The starting design is a 119-residue nanobody that sits against a largely helical face of its target, a chromosomal replication initiator DnaA C-terminal domain-containing protein from the Parcubacteria group.

Target sequence: MKRSLTPREVITTVASYFDISIEDVLGKSREKKLAFPRQIIMFLLREELKLSYPNIGDELGGRDHTTAMHAHTKIATNIDNDLKLKQDLEMIKQRLYANSV

Starting nanobody, numbered sequentially rather than by an antibody scheme: QVQLVESGGGLVQAGGTLKLSCAASGSLSGLLAMAWYRQAPGKQRELVASIFSDGSLNYADSVKGRFTISKDNAENTLYLRMNSLKPEDTAVYYCKAVAIRDDEPKDYWGQGTQVTVSS

In silico complex, binder last:
Amino acid sequence: MKRSLTPREVITTVASYFDISIEDVLGKSREKKLAFPRQIIMFLLREELKLSYPNIGDELGGRDHTTAMHAHTKIATNIDNDLKLKQDLEMIKQRLYANSV
Amino acid sequence: QVQLVESGGGLVQAGGTLKLSCAASGSLSGLLAMAWYRQAPGKQRELVASIFSDGSLNYADSVKGRFTISKDNAENTLYLRMNSLKPEDTAVYYCKAVAIRDDEPKDYWGQGTQVTVSS
């Protein structure tokens, strides 16, 4: 039986994929190397787990729901014309679902 | 609500230049993104270029280096400057805005402007 993903599994998988620590992802640093992985996490929490935008913000270090809306809009729009982004998302999803039967 | 009106389309020879405008009006709070899409006859609508509220930009590979998206915040007008136009750029070009309404992102579309590039 396929089990439900948890927000922690998404955060852990994306952080590992981009070789960054969970502490840094959940922290307040605005470094560019952290912004894109956070946007990916928020997008996946919305698309794969159907979390509300406020709950997504809570999972990402207590961020505001409008931050989650910005992140989702940016990733959703850019998928249409960014092959590297599509490939990153596919690879991350493969890792997320690797223990499914 | 957000109202979008495109202008600047027309007939141009291959290698030519056009500048499209999209005037945004109405309630403009909560704006997350603006973008240009295009649709050629018999094809699906495709993203051309986008600009986000953080100032970042994105372009379709087919237009990189030829097209430039920009926004004049004082005028609430989105632009698309199209250089080195090709016949395959022939399409109806649509302006899109994404804004927060009722705690959800919502899409708004203009009516489109025709661009025709002759060989």

In CDR2, F52 rests on target K74, T77 and N78, and D54 forms a salt bridge with K74. Binder S53 hydrogen-bonds to target H70, S56 to K74, and N58 to N78 and N81. CDR1's L32 covers target M69, H70 and T73. From CDR3, V98 meets target T73, I100 meets T66 and M69, P105 meets Y53 and M69, and E104 pairs with R46. Framework residues L47 and A60 lie against target N81, with L47 also reaching T77 and D80.

Every structure here, and every gain, loss or tie, is computed rather than measured. Each mutant is compared with its parent, the best design so far.

## F52T

How is predicted binding affected by F52T? Very negatively. The parent's ring spans target K74, T77 and N78, while the mutant has no reliable pose. Threonine is probably too small to cover that stretch of helix.

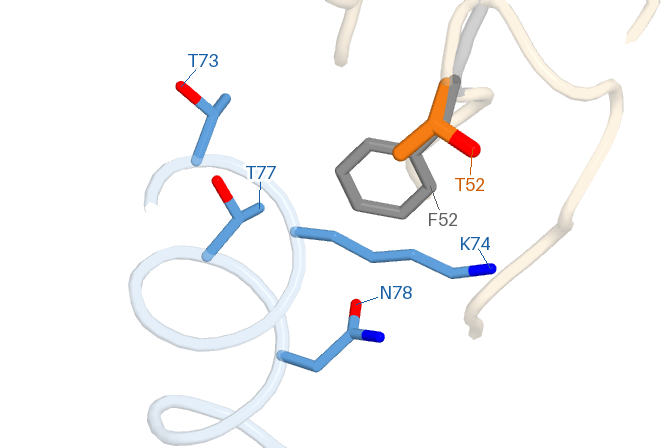
F52T laid onto the parent's pose, with the old side chain gray, the new one orange, and target T73, K74, T77 and N78 blue. Each close-up shows one of several predicted models, with close polar atoms joined by dashes; the text goes by what most predictions agree on, which may be fewer bonds.

## S50A

Is S50A bad news for binding? No, it is predicted to be good news. Serine grazes target T77 and N78, and alanine only T77. No new contact explains the gain, though shedding a poorly satisfied hydroxyl may help. This mutant becomes the parent.

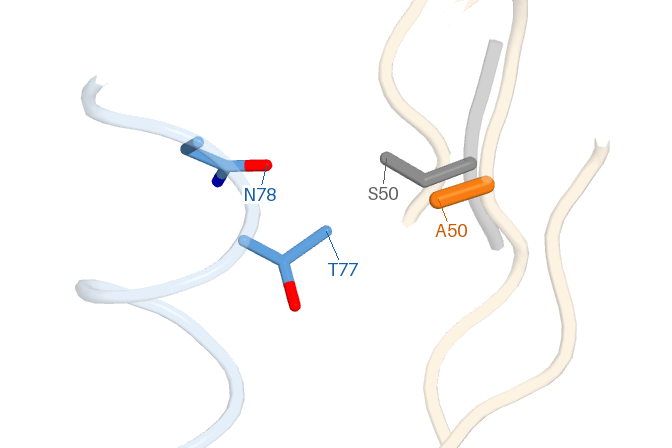
S50A beside target T77 and N78.

## I100P

Does I100P make a weaker binder? Not weaker, just about equivalent in the prediction. Proline keeps target M69 but gives up T66, and binder D54 stops leaning on target H70. Those contacts appear dispensable. The parent stays.

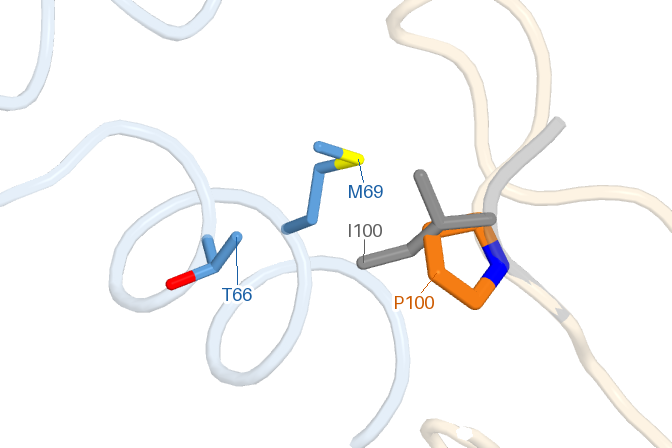
I100P with target T66 and M69.

## F52N

Does F52N do anything to binding at all? Yes, it greatly weakens predicted binding, and the mutant cannot be placed with confidence. Like threonine, small, polar asparagine presumably cannot replace a broad ring lying over target K74, T77 and N78.

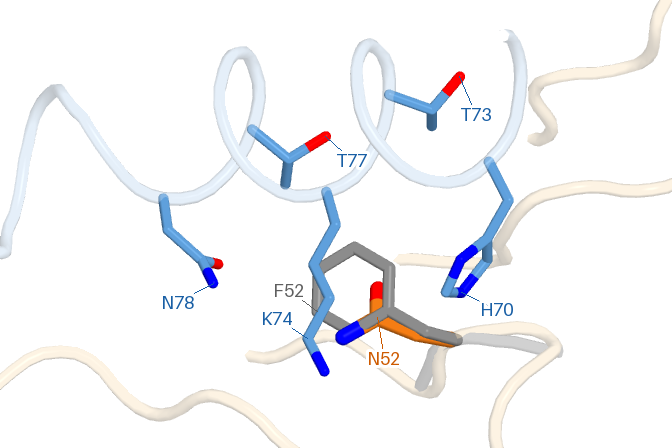
F52N laid onto the parent's pose, with target H70, T73, K74, T77 and N78.

## D54I and N58D

What is expected of D54I with N58D? Binding is likely much impaired, and no dependable pose emerges. D54I removes the charge that pairs with target K74, while N58D removes a hydrogen-bond donor facing target N78 and N81. Either or both could be responsible.

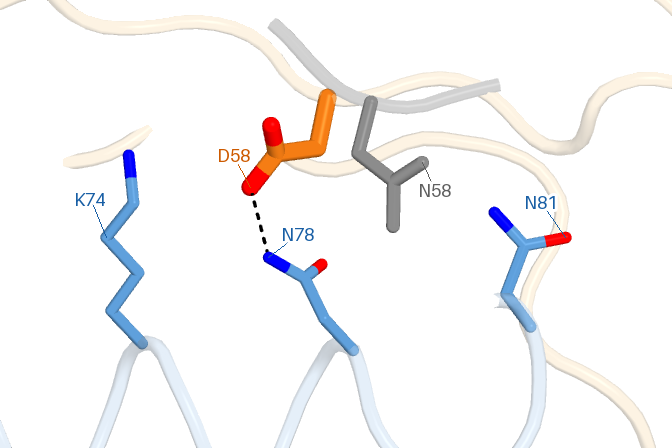
N58D near target K74, N78 and N81.

## S53G and N58H

How do S53G and N58H change binding? They are predicted to erode it. In this parent S53 only brushes target H70, as does glycine. Histidine rests against target N78 and D82 without asparagine's hydrogen bonds to N78 and N81, and binder D54 slips off target H70. The missing bonds are a plausible cause, though neither mutation is isolated.

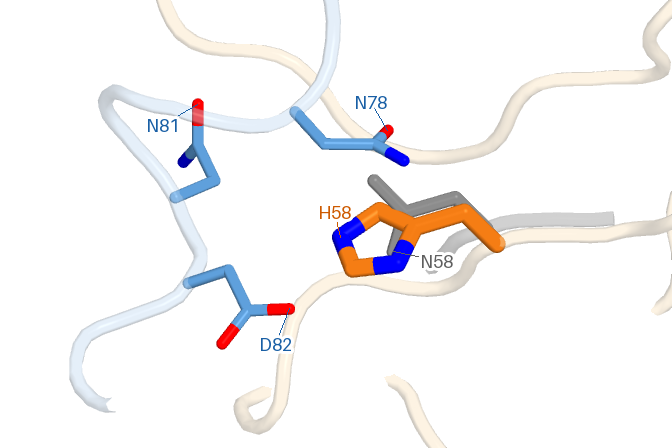
N58H with target N78, N81 and D82.

## V98I

How is modelled binding affected by V98I? It isn't, really. Both side chains lie against target T73, so the extra carbon seems to find nothing useful. Binder D54 loses its contact with target H70, and V98 is retained.

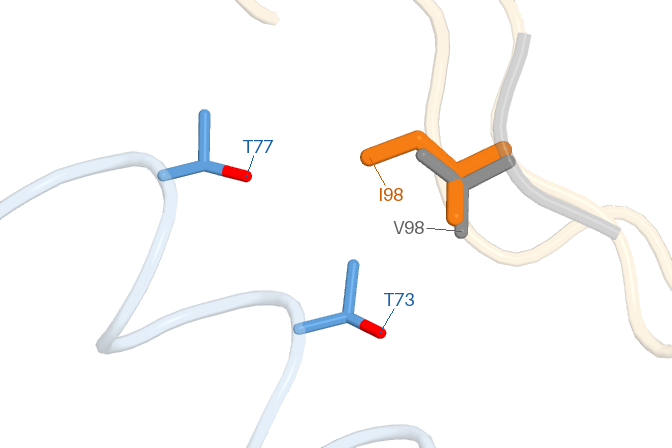
V98I beside target T73 and T77.

## Y59R and I100P

Is Y59R with I100P bad news? Neither good nor bad, by the prediction. Either residue at binder position 59 only skims target N81, and proline again keeps target M69 without T66. Framework Y37 and L47 gain contacts with target D80 for no net benefit, so neither mutation is kept.

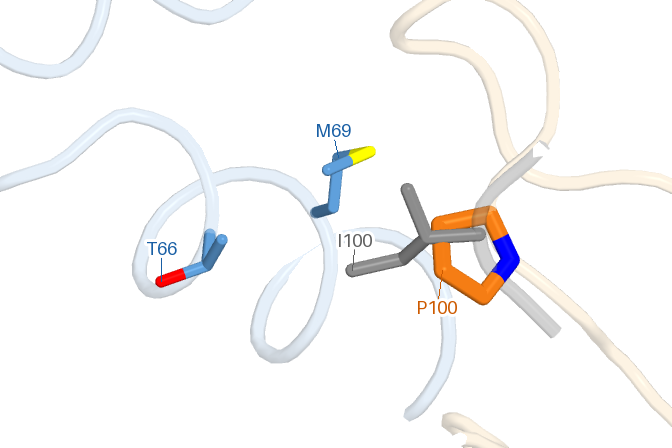
I100P in the double mutant, with target T66 and M69.

## A50R

Might A50R make this a weaker binder? Yes, it is predicted to be far weaker. Alanine just reaches target T77, and with arginine no convincing pose is found. There is probably too little room here for a long, charged side chain.

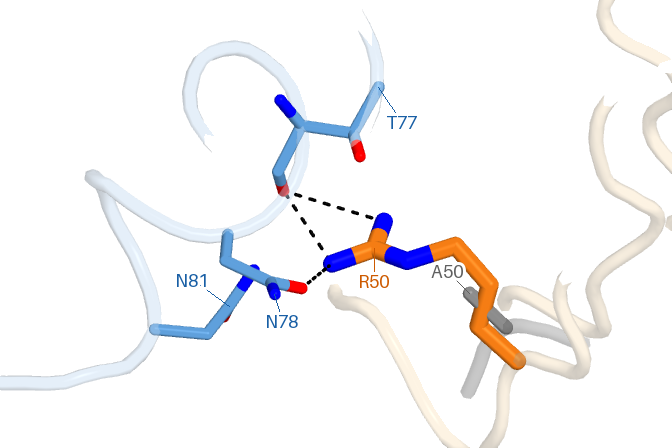
A50R with target T77, N78 and N81.

## L28M

Does L28M do anything to binding? Not really, the computed effect is neutral. Neither side chain makes lasting contact with the target, which likely explains the indifference. The parent is unchanged.

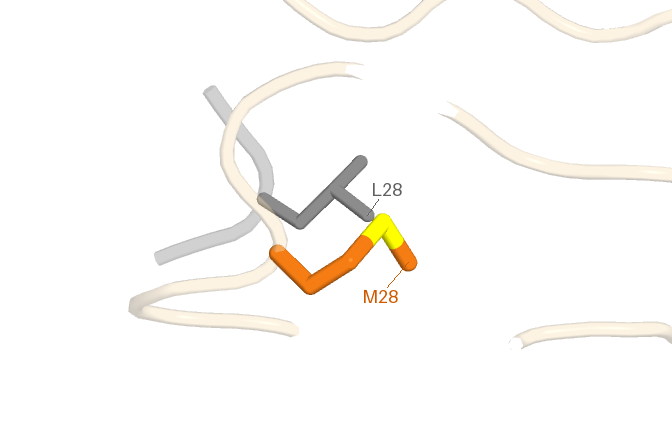
L28M, with no target residue close enough to draw.

## N58Q

What is the expected outcome of N58Q? Binding is likely impaired relative to the parent. Glutamine still touches target N78 but loses the hydrogen bonds to N78 and N81. Since both residues carry an amide, its distance from the backbone appears to matter.

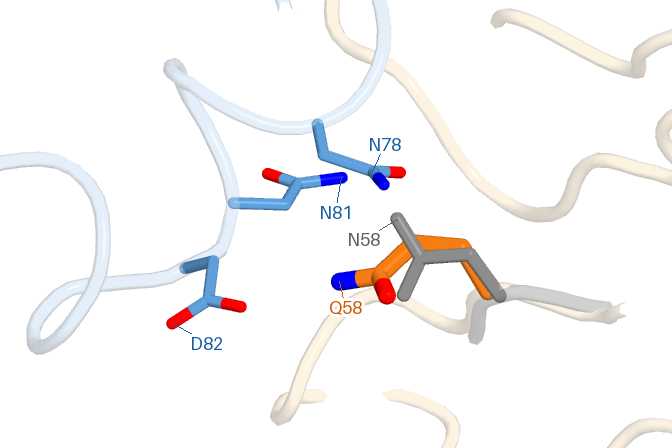
N58Q near target N78, N81 and D82.

## P105I

Briefly, how does P105I change binding? It boosts predicted binding. Isoleucine keeps target Y53 and M69 and also reaches H72, probably filling this patch more fully. Framework Y37 and L47 pick up target D80, while binder D54 and I100 release target H70 and T66, respectively. This mutant is the new parent.

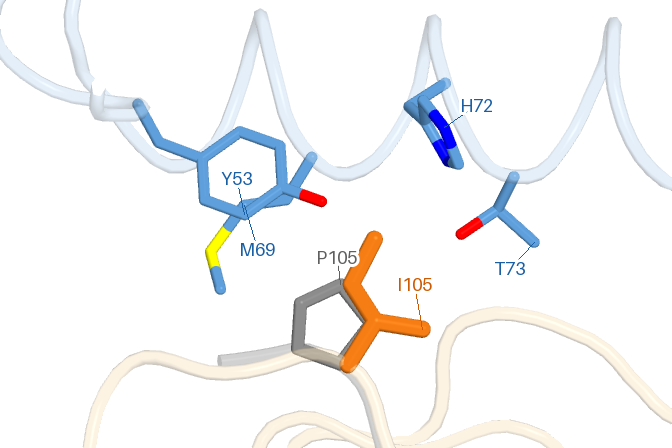
P105I among target Y53, M69, H72 and T73.

## F52H

How is predicted binding affected by F52H? Negatively. Histidine still covers target K74 and T77 and hydrogen-bonds to N78, but binder N58 loses its own bond to that residue, and binder Y37 packs less on target D80. A smaller, polar ring seems only a partial substitute for phenylalanine.

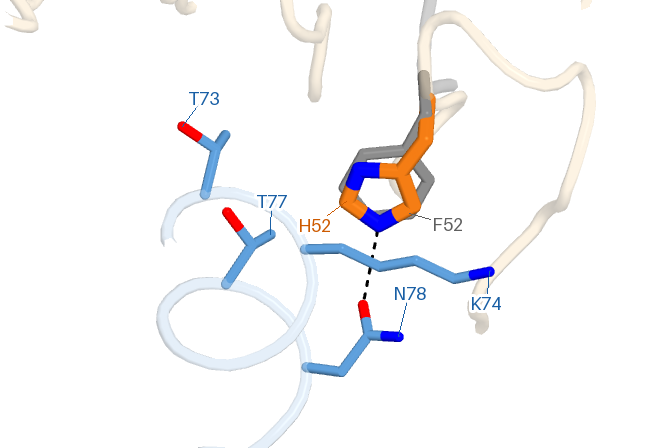
F52H against target T73, K74, T77 and N78.

## L32S and Y59D

Is L32S with Y59D bad news for binding? Yes, the prediction says so. Serine hydrogen-bonds to target H70 and T73 but loses leucine's packing against H70, and binder position 59 still only grazes target N81. Binder I100 gains target H70, while binder E104 loses its salt bridge to R46 and Y37 its packing against D80. The new bonds may not repay the lost nonpolar cover, but the mutations cannot be judged separately.

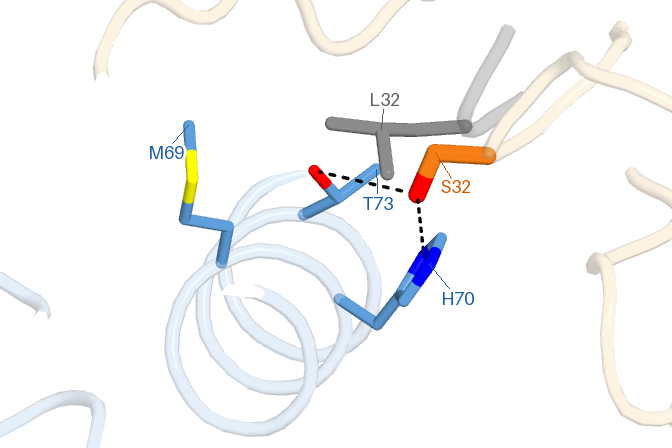
L32S with target M69, H70 and T73.

## S53A and I100P

Do S53A and I100P make a weaker binder? A stronger one, in fact, as modelled. Alanine gives up the hydrogen bond that S53 makes to target H70 in this parent, and proline keeps target M69. Binder D103 now engages target R46 through a salt bridge and a backbone hydrogen bond and rests on target S52, although some packing on target N78, D80 and N81 goes.

Proline may hold CDR3 in a helpful shape, yet it is neutral in an earlier parent, so neither mutation earns sole credit. Both are carried forward.

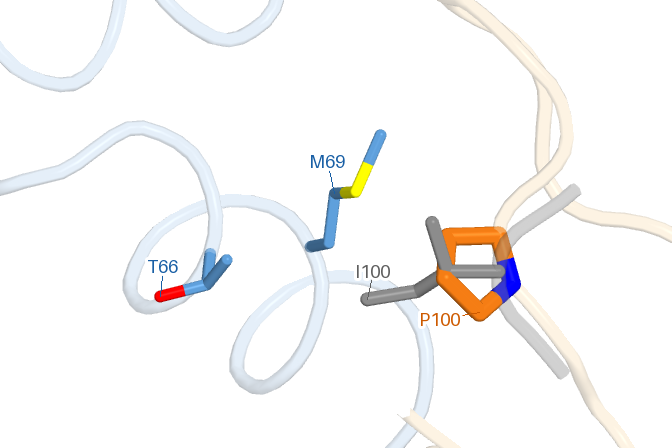
I100P in the mutant carrying S53A, with target T66 and M69.

## I105P

Does the reversion I105P do anything? Yes, it weakens predicted binding. Proline holds target Y53 and M69 but no longer reaches H72. Binder Y37 loses its hydrogen bond to target D80, and binder D103 its backbone bond to R46. Renewed packing on target N78 evidently does not compensate, and I105 stays.

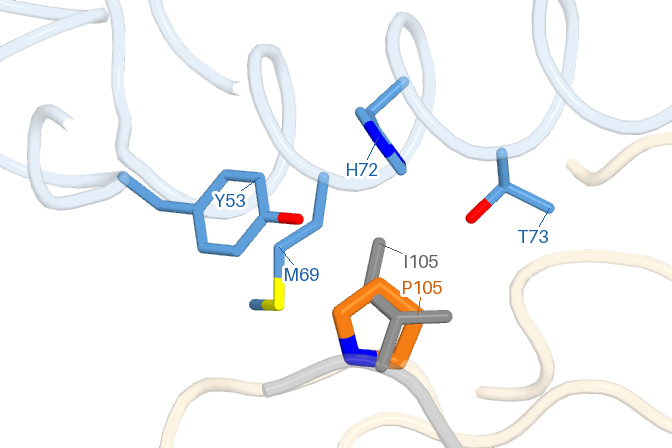
I105P among target Y53, M69, H72 and T73.

## L32I and I105A

What is expected of L32I with I105A? Binding is likely severely impaired. I32 preserves the contacts with target M69, H70 and T73, whereas A105 abandons target M69 and H72 and scarcely reaches Y53 and T73. The same hydrogen bonds from binder Y37 and D103 disappear. A gap at position 105 is the likelier cause, though L32I may contribute.

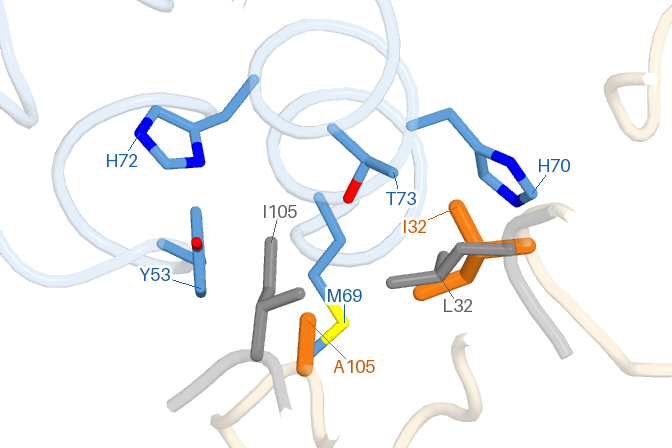
L32I and I105A with target Y53, M69, H70, H72 and T73.

## S56D and D103L

In short, how do S56D and D103L change binding? They leave predicted binding about as it is. D56 turns a hydrogen bond with target K74 into a salt bridge. L103 exchanges mostly polar contacts with target R46, S52 and Y53 for packing against P54, H65 and M69. Gains and losses may cancel, and neither mutation is adopted.

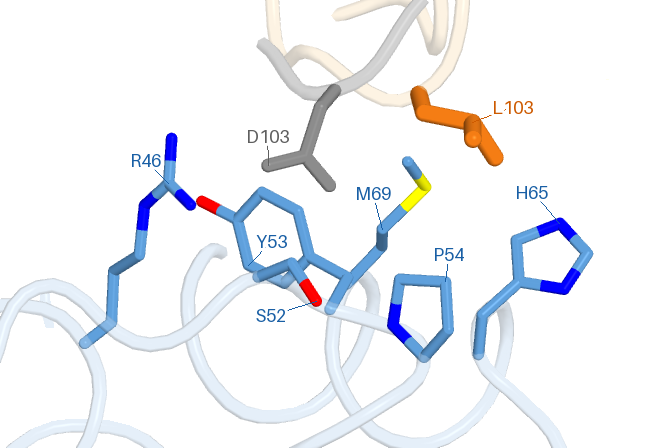
D103L with target R46, S52, Y53, P54, H65 and M69.

## D54E and E104S

How is computed binding affected by D54E with E104S? Hardly at all. E54 preserves the salt bridge to target K74, while S104 loses the one to target R46. Binder D103, which also pairs with R46, may cushion that loss, as may added framework packing on target D80 and N81. The parent stands.

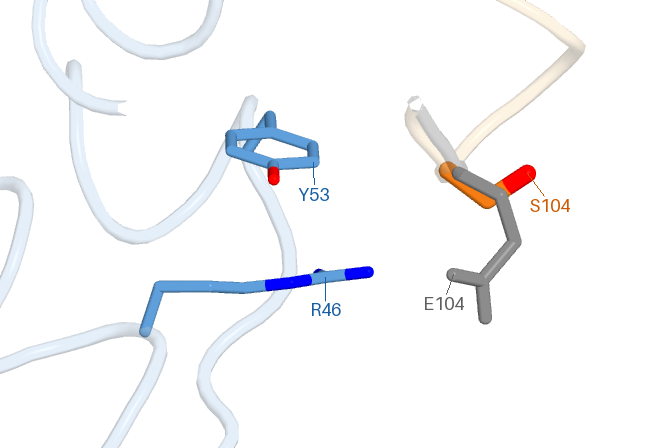
E104S near target R46 and Y53.

## What the target favors

The best design carries S50A, S53A, I100P and P105I, and is predicted to bind far better than the start.

Final sequence: QVQLVESGGGLVQAGGTLKLSCAASGSLSGLLAMAWYRQAPGKQRELVAAIFADGSLNYADSVKGRFTISKDNAENTLYLRMNSLKPEDTAVYYCKAVAPRDDEIKDYWGQGTQVTVSS

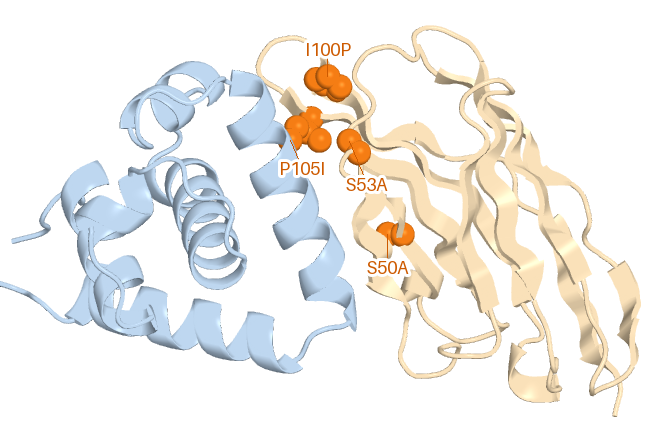
The final complex, with the target pale blue, the binder pale orange, and side chains that differ from the start as orange spheres.

The predictions favor nonpolar cover along the target helix from M69 to T77. Binder position 52 does best with phenylalanine over target T73, K74 and T77: histidine is worse, and threonine and asparagine far worse. Position 105 prefers isoleucine, which reaches target H72 as well as Y53 and M69. Binder L32, V98 and P100 complete this surface, with isoleucine tolerated at 98.

Around that core, the predictions favor well-placed polar groups, especially binder N58, whose short amide fits target N78 and N81. Target K74 is met by an acid at binder position 54 and serine or aspartate at 56. Binder D103 and E104 pair with target R46, and framework Y37 bonds to target D80. Either of the acids facing R46 can be lost in a double mutant at little predicted cost.

Alanine is favored at binder position 50 and accepted at 53 alongside P100. The changes to avoid are a bulky, charged residue at 50, a small or polar one at 52, a longer one at 58, and less reach at 105. Evidence from double mutants also suggests, less firmly, keeping 32 nonpolar and 54 acidic.